# Mutating a nanobody against a Lysobacter repeat domain protein

The target was a bacterial repeat domain-containing protein from Lysobacter lycopersici: MHFVKSGLAAFSLAAGLAAAPAATAVTQDKVYEFSAADACQLSVPTTDTKVRPRANGYRNEGTSNQFVICGMGGYEKGTVLYMALLYTSMDGAQHDMSCTGVTGLTGSESGPLYSTKTVSVAASGYSFATWGAEDFGADEGAPIDSGMNLSVTCTLPPNVALQGFESEQLIDVGN

The starting binder was a 113-residue nanobody: EVQLVESGGGVVQPGGSLRLSCVASRITFPLLRMAWYRQTPGNQRDWLATIMVDGSRVYADSVKGRFTVSRDNAKNTVYLQMNSLRPEDTALYYCRDRQYDYWGQGTLVTVSS

Backbone model:
């Protein structure tokens, strides 16, 4: 009697468990957007430079260029496809702005890596610049090898506002 | 309201090529971020590629080197060039506006011998 049960159990259990479908993982993405008023700060915050973090933009209301740093938060290593900075002209004129993307920390094994761009701030509408893996010497379209730090620093000219600091990140939604 | 319409899907043999188009209409501003996805029955949509208004592009590992995304901002059109197609590329292909989060209706690609 127990021999028949063992034979049935072997057929049923092995076939059923082996036939269970493996879930196919899919690639999902999410865009994360941070206000520049939240993400950005002055490099030297010791005097009133007339750079104003406002609810609607991190704005240089002064008469001289100022150094501003924007930090990326809320990411996992190996998931960030790019980081992007959004900005606008406040005065209806075109401006040039120098911005440097940074990945890594001082003392990391791969070091910090830098990519400097001179970007054009359009006279009207939104403008933006993007840093991807290729800007740091890796293959286009790969995730940035971000380690513990992703940031952008800019020489923010008068009459330019930083609006947002953004990323697109891979997420695993499982089966 | 933004409207997105995909086209260029069809039946192709393994190793073949197709070019998909996504035309955006009823827009008042340039679309900053456009993306391509695909979906097979019983699965969630699978992200393939994103293109920014400045032409910057990122790709999923599964299509890197075989697919190329591009755009013509004057025509409000985004393209997906698909080369070296495999049977597992058979799916509904969607474009998506990541600024206002609109989806197209999809275009079917079938890769079979």
């Amino acid at each position: 009697m127990h021999f028949v049960k063992s034979g049935l159990a072997a057929f049923s259990l092995a076939a059923g468990l082996a036939a269970a479908p493996a879930a196919t993982a899919v690639t999902q993405d999410k865009v994360y957007e941070f206000s520049a008023a939240d993400a950005c700060q002055l490099s030297v915050p010791t005097t009133d430079t007339k750079v104003r973090p406002r609810a609607n933009g991190y704005r240089n209301e002064g008469t001289s260029n100022q150094f501003v740093i924007c930090g990326m938060g809320g990411y996992e290593k190996g998931t960030v496809l790019y980081m992007a900075l959004l900005y606008t002209s406040m005065d209806g004129a075109q401006h040039d702005m120098s911005c440097t993307g940074v990945t890594g920390l001082t003392g990391s094994e791969s070091g910090p890596l830098y990519s400097t761009k001179t970007v054009s701030v359009a006279a009207s509408g939104y403008s933006f610049a993007t840093w991807g893996a290729e800007d740091f010497g890796a293959d286009e379209g790969a995730p940035i090898d971000s380690g513990m730090n992703l940031s952008v620093t800019c020489t923010l000219p008068p009459n330019v506002a930083l609006q947002g600091f953004e990323s697109e990140q891979l997420i695993d939604v499982g089966n | 309201e933004v409207q997105l319409v995909e086209s260029g899907g069809g039946v192709v043999q393994p190793g073949g090529s197709l070019r998909l188009s996504c035309v955006a209409s009823r827009i008042t501003f340039p679309l900053l971020r456009m993306a391509w996805y695909r979906q097979t029955p019983g699965n969630q949509r699978d992200w393939l590629a994103t293109i920014m208004v400045d032409g910057s592009r990122v790709y999923a590992d599964s299509v890197k080197g075989r697919f190329t995304v591009s755009r013509d901002n004057a025509k409000n059109t985004v393209y997906l060039q698909m080369n070296s197609l495999r049977p597992e590329d058979t799916a509904l292909y969607y474009c998506r506006d990541r600024q206002y989060d609109y989806w197209g209706q999809g275009t079917l690609v079938t890769v079979s011998s």

The site lay mostly on target β-strands, with an acidic patch (Asp29, Glu33, Glu166, Glu168) beside a more hydrophobic one (Leu81, Tyr82, Phe128). Binder Arg33 and Arg98 met the acids, CDR2 covered the hydrophobic patch, and framework residues 45 to 47 ran along target residues 26 to 29. Numbering is sequential along each chain and follows no antibody scheme.

All structures and outcomes here were predicted computationally, and none was tested at the bench. Each mutant was built on the best binder so far, called the working design, and compared with it.

## Asp54Phe and Val58Lys

In CDR2, Asp54 rested against target Phe128, and Val58 against target Leu81 and Tyr82. The double mutant was predicted to bind more weakly and was dropped. It had no reliable placement on the target. A charge beside the hydrophobic patch may have been costly, but so may the bulky phenylalanine.

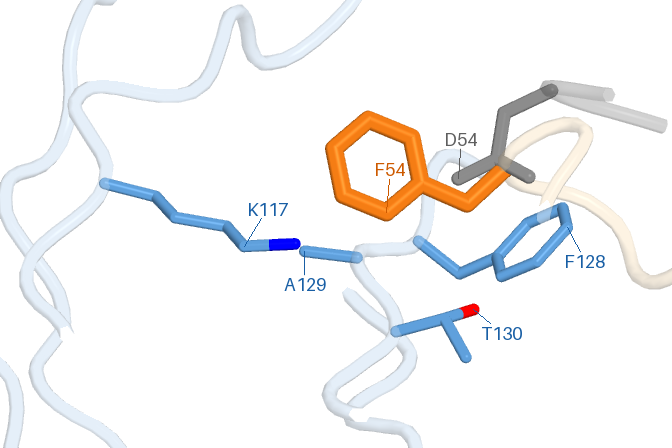
Asp54Phe overlaid on the earlier pose near target Phe128 and Thr130, with the old side chain gray, the new one orange and target residues blue. These views use one predicted model apiece and draw its polar contacts as dashes; a bond that most other predictions lack is treated as absent in the text.

## Leu32Phe, Arg33Lys and Ser56Thr

In CDR1, Leu32 touched target Phe128 and Arg33 formed salt bridges with target Glu33 and Glu166, while Ser56 in CDR2 lay against target Thr130. Computed binding went down. The binding geometry became uncertain, and no single mutation could be blamed.

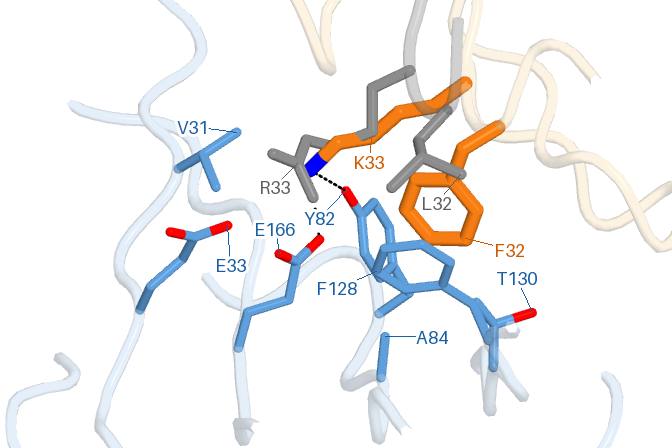
Arg33Lys and Leu32Phe with target Glu33, Phe128 and Glu166.

## Arg33Ile and Val53Leu

Binder Arg33, paired with the two target glutamates, changed together with Val53, a CDR2 contact for target Phe128. The modelled interaction got weaker, with no well-defined complex. Isoleucine cannot form salt bridges or side-chain hydrogen bonds, a plausible cause, although the leucine may have contributed.

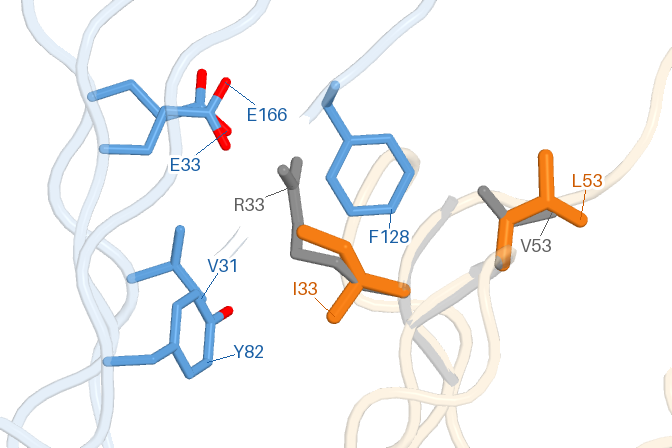
Arg33Ile and Val53Leu overlaid on the earlier pose near target Glu33, Phe128 and Glu166.

## Arg33Lys

This time the arginine facing target Glu33 and Glu166 changed alone. The mutation was expected to reduce affinity, and the binder's position was again unclear. Positive charge was apparently not enough; lysine may have lacked the reach or the flat, hydrogen-bonding end of arginine.

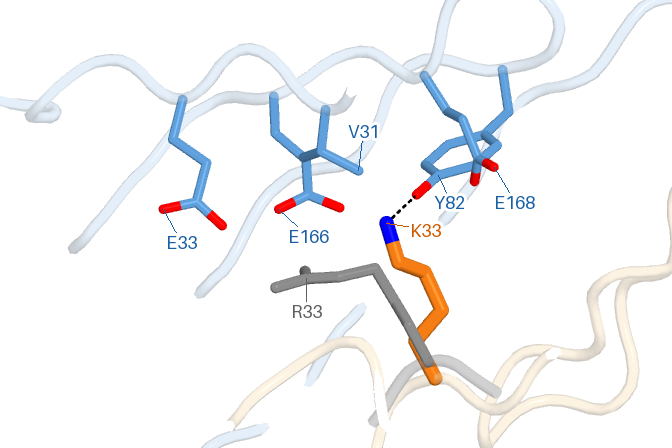
Arg33Lys beside target Val31, Glu33 and Glu166.

## Thr50Ser

Thr50 in CDR2 leaned on target Glu168 and hydrogen-bonded to it. Serine was predicted to be harmless but offered no gain, so threonine stayed. The hydrogen bond survived while the packing went, suggesting that the methyl group mattered little.

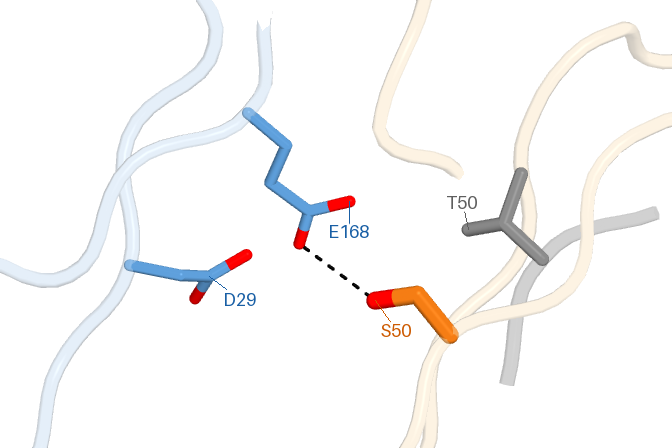
Thr50Ser with target Asp29 and Glu168.

## Arg57Lys

Arg57 in CDR2 only grazed target Glu140. The mutant was predicted to bind more tightly and became the working design. Lysine made the same marginal contact, so the contacts did not explain the gain.

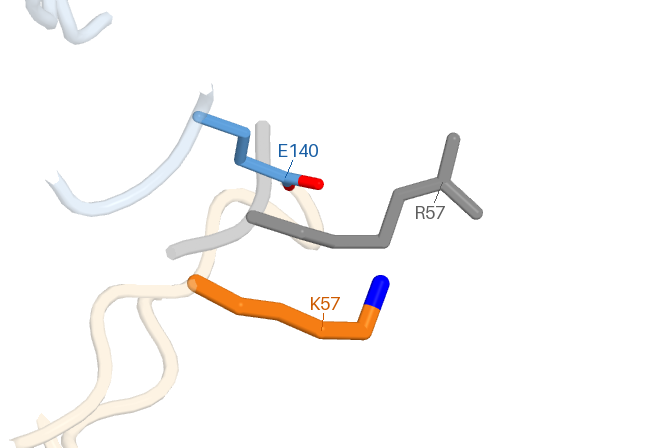
Arg57Lys next to target Glu140.

## Gln99Arg

Gln99 in CDR3 had no consistent partner on the target. Computed binding fell sharply, and no dependable pose emerged. With binder Arg33 and Arg98 already at the acidic patch, another arginine may have crowded too much positive charge together.

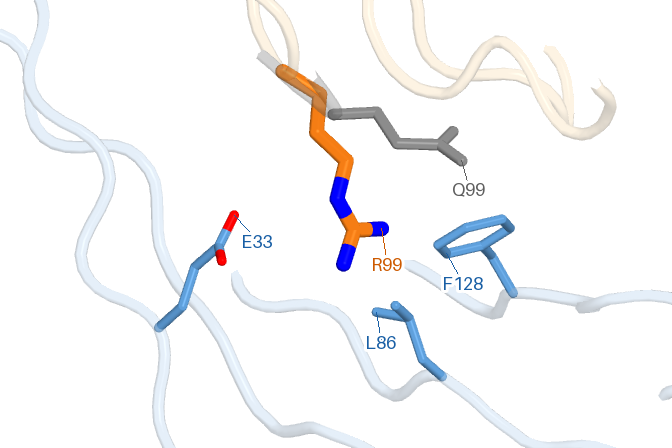
Gln99Arg near target Glu33, Leu86 and Phe128.

## Arg33Tyr, Val53Trp and Gln99Arg

In the working design, Arg33 supplemented its salt bridges by touching target Val31 and hydrogen-bonding to target Tyr82. Binder Val53 met target Phe128, and binder Gln99 remained unengaged. The combination was predicted to be very harmful and could not be placed with confidence. Gln99Arg might have accounted for that by itself, leaving the aromatics hard to judge.

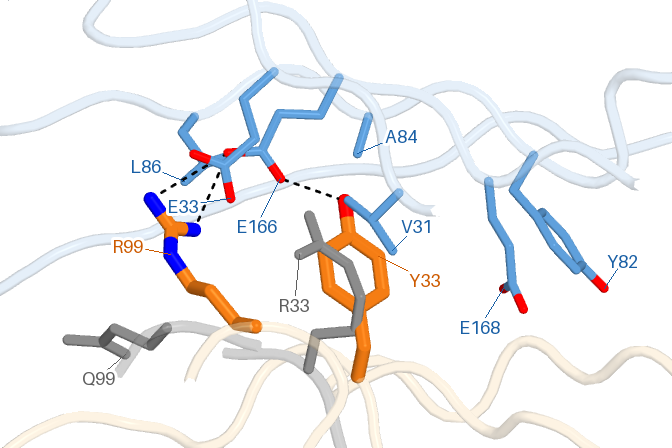
Arg33Tyr and Gln99Arg with target Val31, Glu33, Tyr82 and Glu166.

## Val53Trp and Ser56Lys

Binder Val53 sat on target Phe128, and binder Ser56 hydrogen-bonded to target Thr130. Computed binding was essentially unchanged, and neither mutation was kept. In a shifted pose, the tryptophan still met target Phe128, while the lysine formed salt bridges with target Glu134 and Asp135 but came close to target Lys117. That repulsion, or the bulk of the tryptophan, may have offset the new ion pairs.

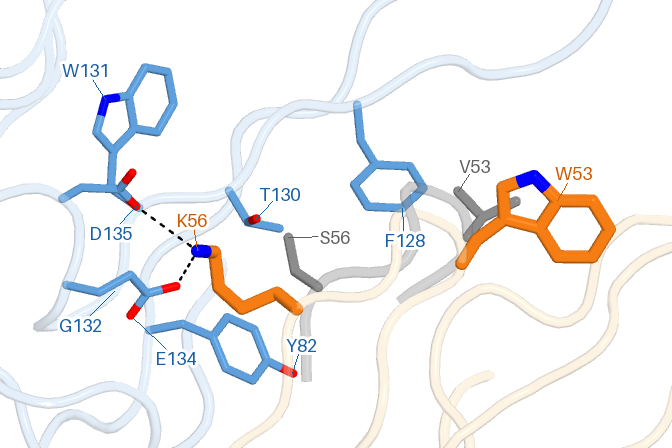
Ser56Lys and Val53Trp with target Phe128, Thr130, Glu134 and Asp135.

## Arg33Tyr

Here the only change was at binder Arg33, which contacted target Val31, Glu33, Tyr82 and Glu166. The mutant was predicted to bind far more weakly, with no settled orientation. In this background, a neutral ring probably left target Glu33 and Glu166 without a positive partner.

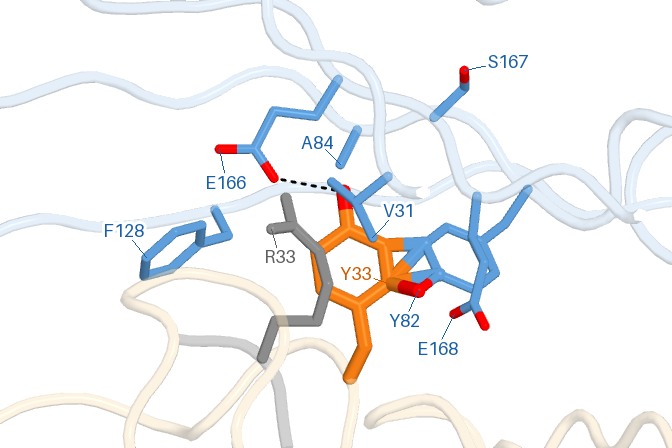
Arg33Tyr among target Val31, Tyr82, Glu166 and Glu168.

## Leu32Ile, Ser56Lys and Val58Ala

Binder Leu32 now touched target Leu86, Ser56 bonded to target Thr130, and Val58 covered target Leu81 and Tyr82. Together the mutations were expected to enhance affinity, and all three were carried forward.

The binder shifted, bringing Ile32 onto target Phe128 and Ala58 against target Leu81 and Gly141. Lys56 lay along target Tyr82, Trp131 and Glu134, hydrogen-bonded to target Thr130 and paired with target Asp135, despite the nearby target Lys117. Binder Arg33 gained a salt bridge to target Glu168, while the framework lost hydrogen bonds to target Thr27. The smaller alanine may have let CDR2 settle closer, but no mutation was isolated.

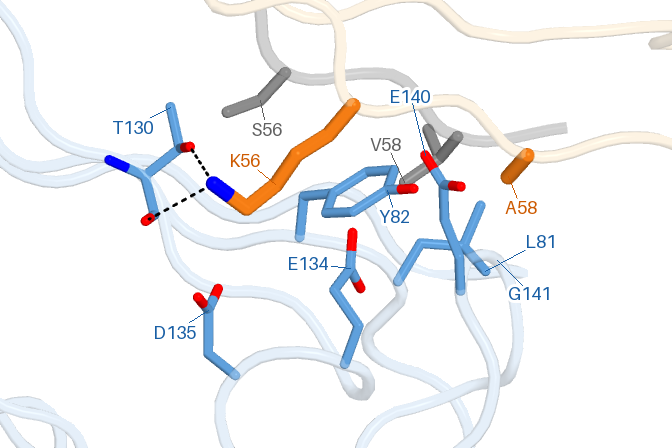
Ser56Lys and Val58Ala with target Leu81, Tyr82, Asp135 and Gly141.

## Ala35His, Lys56Arg and Arg98Ile

Ala35 in CDR1 just brushed target Asp29, Lys56 held the contacts around target Asp135, and Arg98 in CDR3 paired with target Asp29 while touching target Val31. The modelled interaction got much weaker, and the new contacts could not be trusted. Crowding at position 35, a poorer fit at 56 or the lost charge at 98 could each have played a part.

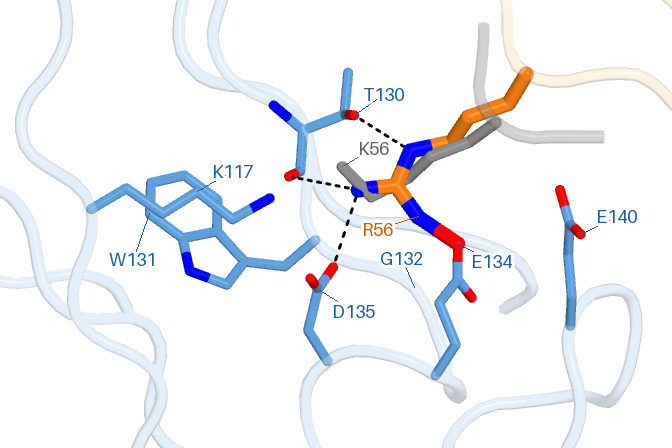
Lys56Arg near target Lys117, Thr130, Glu134 and Asp135.

## Arg98Gly and Gln99Arg

Binder Arg98 engaged target Asp29 and Val31, while its neighbor Gln99 skimmed target Glu33 and Phe128. Computed binding went up, and the pair joined the working design.

Arg99 formed a salt bridge with target Glu33, and Gly98 scarcely reached target Val31. Binder Phe29 also found target Phe128, and binder Tyr37 gained a hydrogen bond to the backbone of target Asp29. Removing Arg98 may have given the new arginine the room and flexibility it lacked before, although the pose had also changed since then.

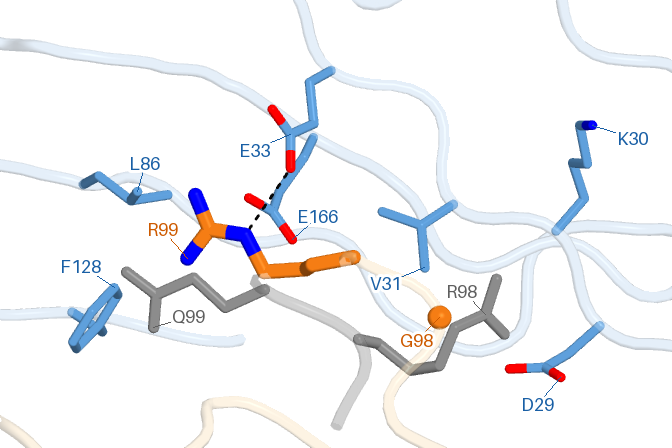
Gln99Arg and Arg98Gly with target Asp29, Val31 and Glu33.

## Thr50Arg, Asp54Asn and Arg99Ser

Binder Thr50 and Asp54 hydrogen-bonded to target Glu168 and Thr130, respectively, and Arg99 paired with target Glu33. The mutant was expected to reduce affinity greatly and gave no convincing complex. Arginine may have been too long for position 50, even beside an acid, and serine could not replace the salt bridge at 99, but the effects were not separable.

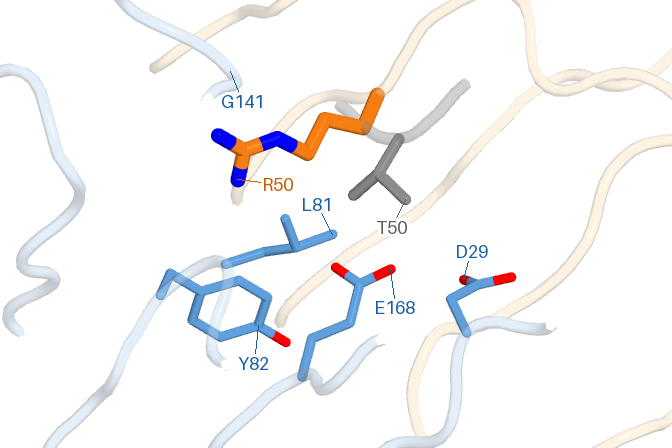
Thr50Arg near target Asp29, Tyr82 and Glu168.

## Met52Glu

Met52 in CDR2 nestled against target Tyr82 and Thr130. Glutamate was predicted to be very harmful, leaving the binder's position unresolved. The likely cost was putting a carboxylate into a largely nonpolar contact on an already acidic surface.

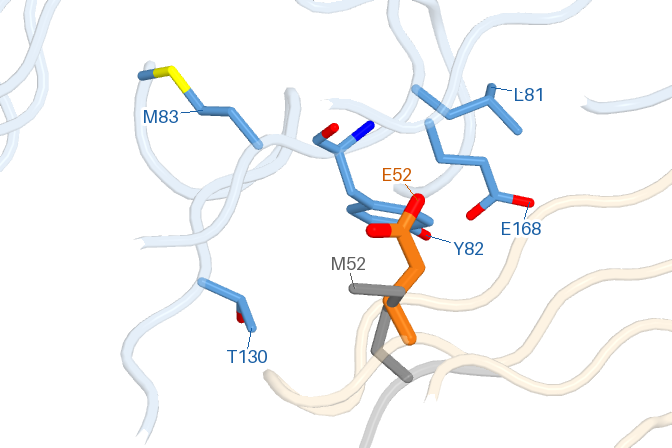
Met52Glu overlaid on the earlier pose near target Tyr82, Thr130 and Glu168.

## Ala35Tyr

Binder Ala35 made only glancing contact with target Asp29. The mutant was predicted to bind much more weakly. Tyrosine pressed against that aspartate and hydrogen-bonded to it, but binder Tyr37 lost its contact with target Gln28 and its bond to the target Asp29 backbone. The ring probably gained its contacts by displacing more valuable ones.

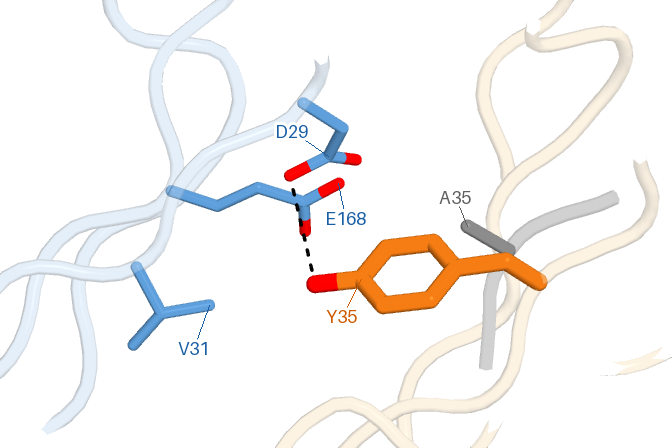
Ala35Tyr beside target Asp29, Val31 and Glu168.

## Met52Ala

This mutation shortened the methionine lying against target Tyr82 and Thr130. Computed binding dropped steeply. Alanine made no lasting contact, and binder Phe29 and Arg45 lost interactions elsewhere. Since no charge was introduced, methionine's packing itself seemed to matter.

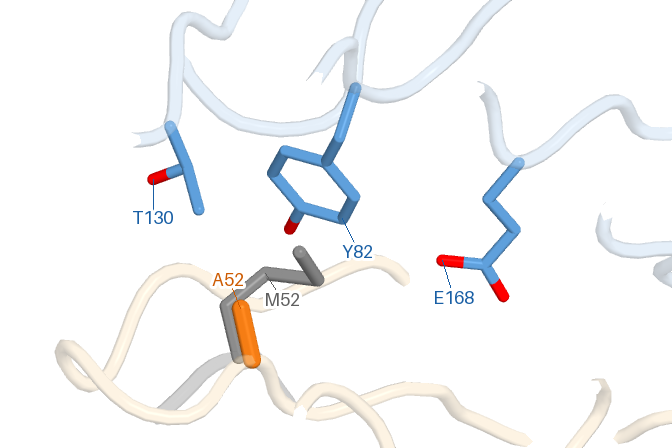
Met52Ala with target Tyr82, Thr130 and Glu168.

## Arg33Tyr

By now binder Arg33 touched target Val31 and formed salt bridges with target Glu166 and Glu168. The modelled interaction got much stronger, and the mutation was kept. Tyrosine lay across all three residues and hydrogen-bonded to target Glu166. Binder Val53 also gained contact with target Phe128 as binder Phe29 lost it.

The same mutation had earlier been predicted to be very harmful. Binder Arg99 now supplied a charge to target Glu33, which plausibly freed position 33 for aromatic packing. Yet Tyr33 and Arg99 had also fared badly together, alongside Trp53 and Arg98, so the reversal probably depended on the surrounding residues or the shifted pose too.

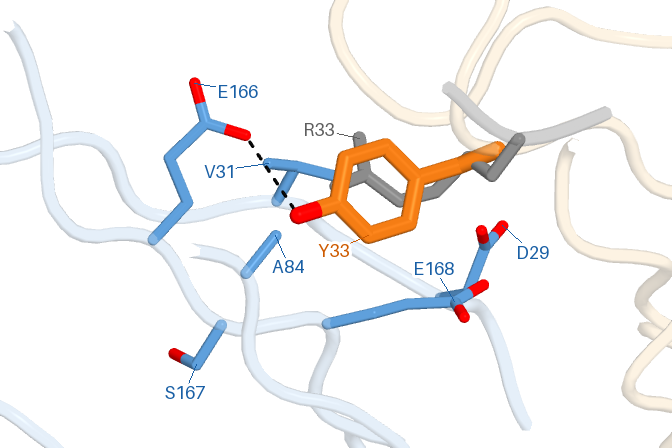
Arg33Tyr with target Val31, Glu166 and Glu168.

## The final design

The best design carried Leu32Ile, Arg33Tyr, Ser56Lys, Arg57Lys, Val58Ala, Arg98Gly and Gln99Arg, and was predicted to bind far more tightly than the starting nanobody, through a confidently modelled interface.

Its sequence was: EVQLVESGGGVVQPGGSLRLSCVASRITFPLIYMAWYRQTPGNQRDWLATIMVDGKKAYADSVKGRFTVSRDNAKNTVYLQMNSLRPEDTALYYCRDGRYDYWGQGTLVTVSS

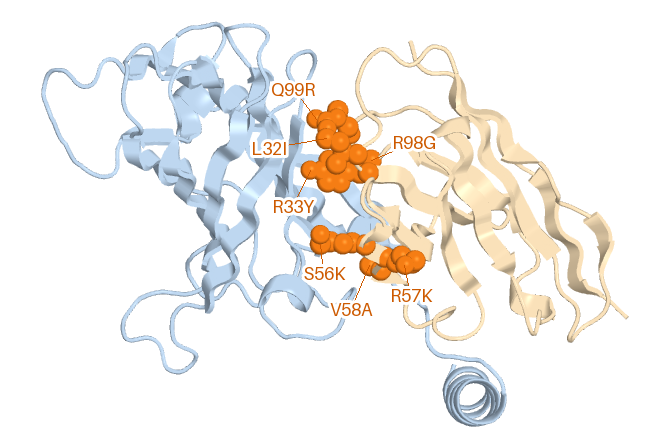
The whole final complex, with the target pale blue, the binder pale orange and side chains that differ from the start as orange spheres.

## What this target wants from a binder

At the acidic patch, the predictions favored well-placed positive charge over simply more of it. In the final model, binder Arg96 paired with target Asp29, and binder Arg99, next to a glycine, paired with target Glu33 and Glu166. Only in that setting was tyrosine favored at binder position 33; earlier backgrounds preferred arginine. A small hydroxyl side chain at binder position 50 suited target Glu168.

Across the hydrophobic patch, they favored nonpolar packing, most clearly binder Met52 on target Tyr82 and Thr130, with binder Ile32 and Val53 around target Phe128. Binder Lys56, reaching target Asp135, and the small Ala58 were favored as a set with Ile32, while lysine at 57 was preferred for no evident reason. Framework Tyr37 and residues 45 to 47 held the strand at target residues 26 to 29, although they were never varied.

The predictions argued against shortening Met52 or making it acidic, putting a large ring at binder position 35, adding Arg99 while Arg98 remained, and removing Arg33 before another cation covered its glutamates. They also favored retesting a rejected mutation once its neighbors had changed.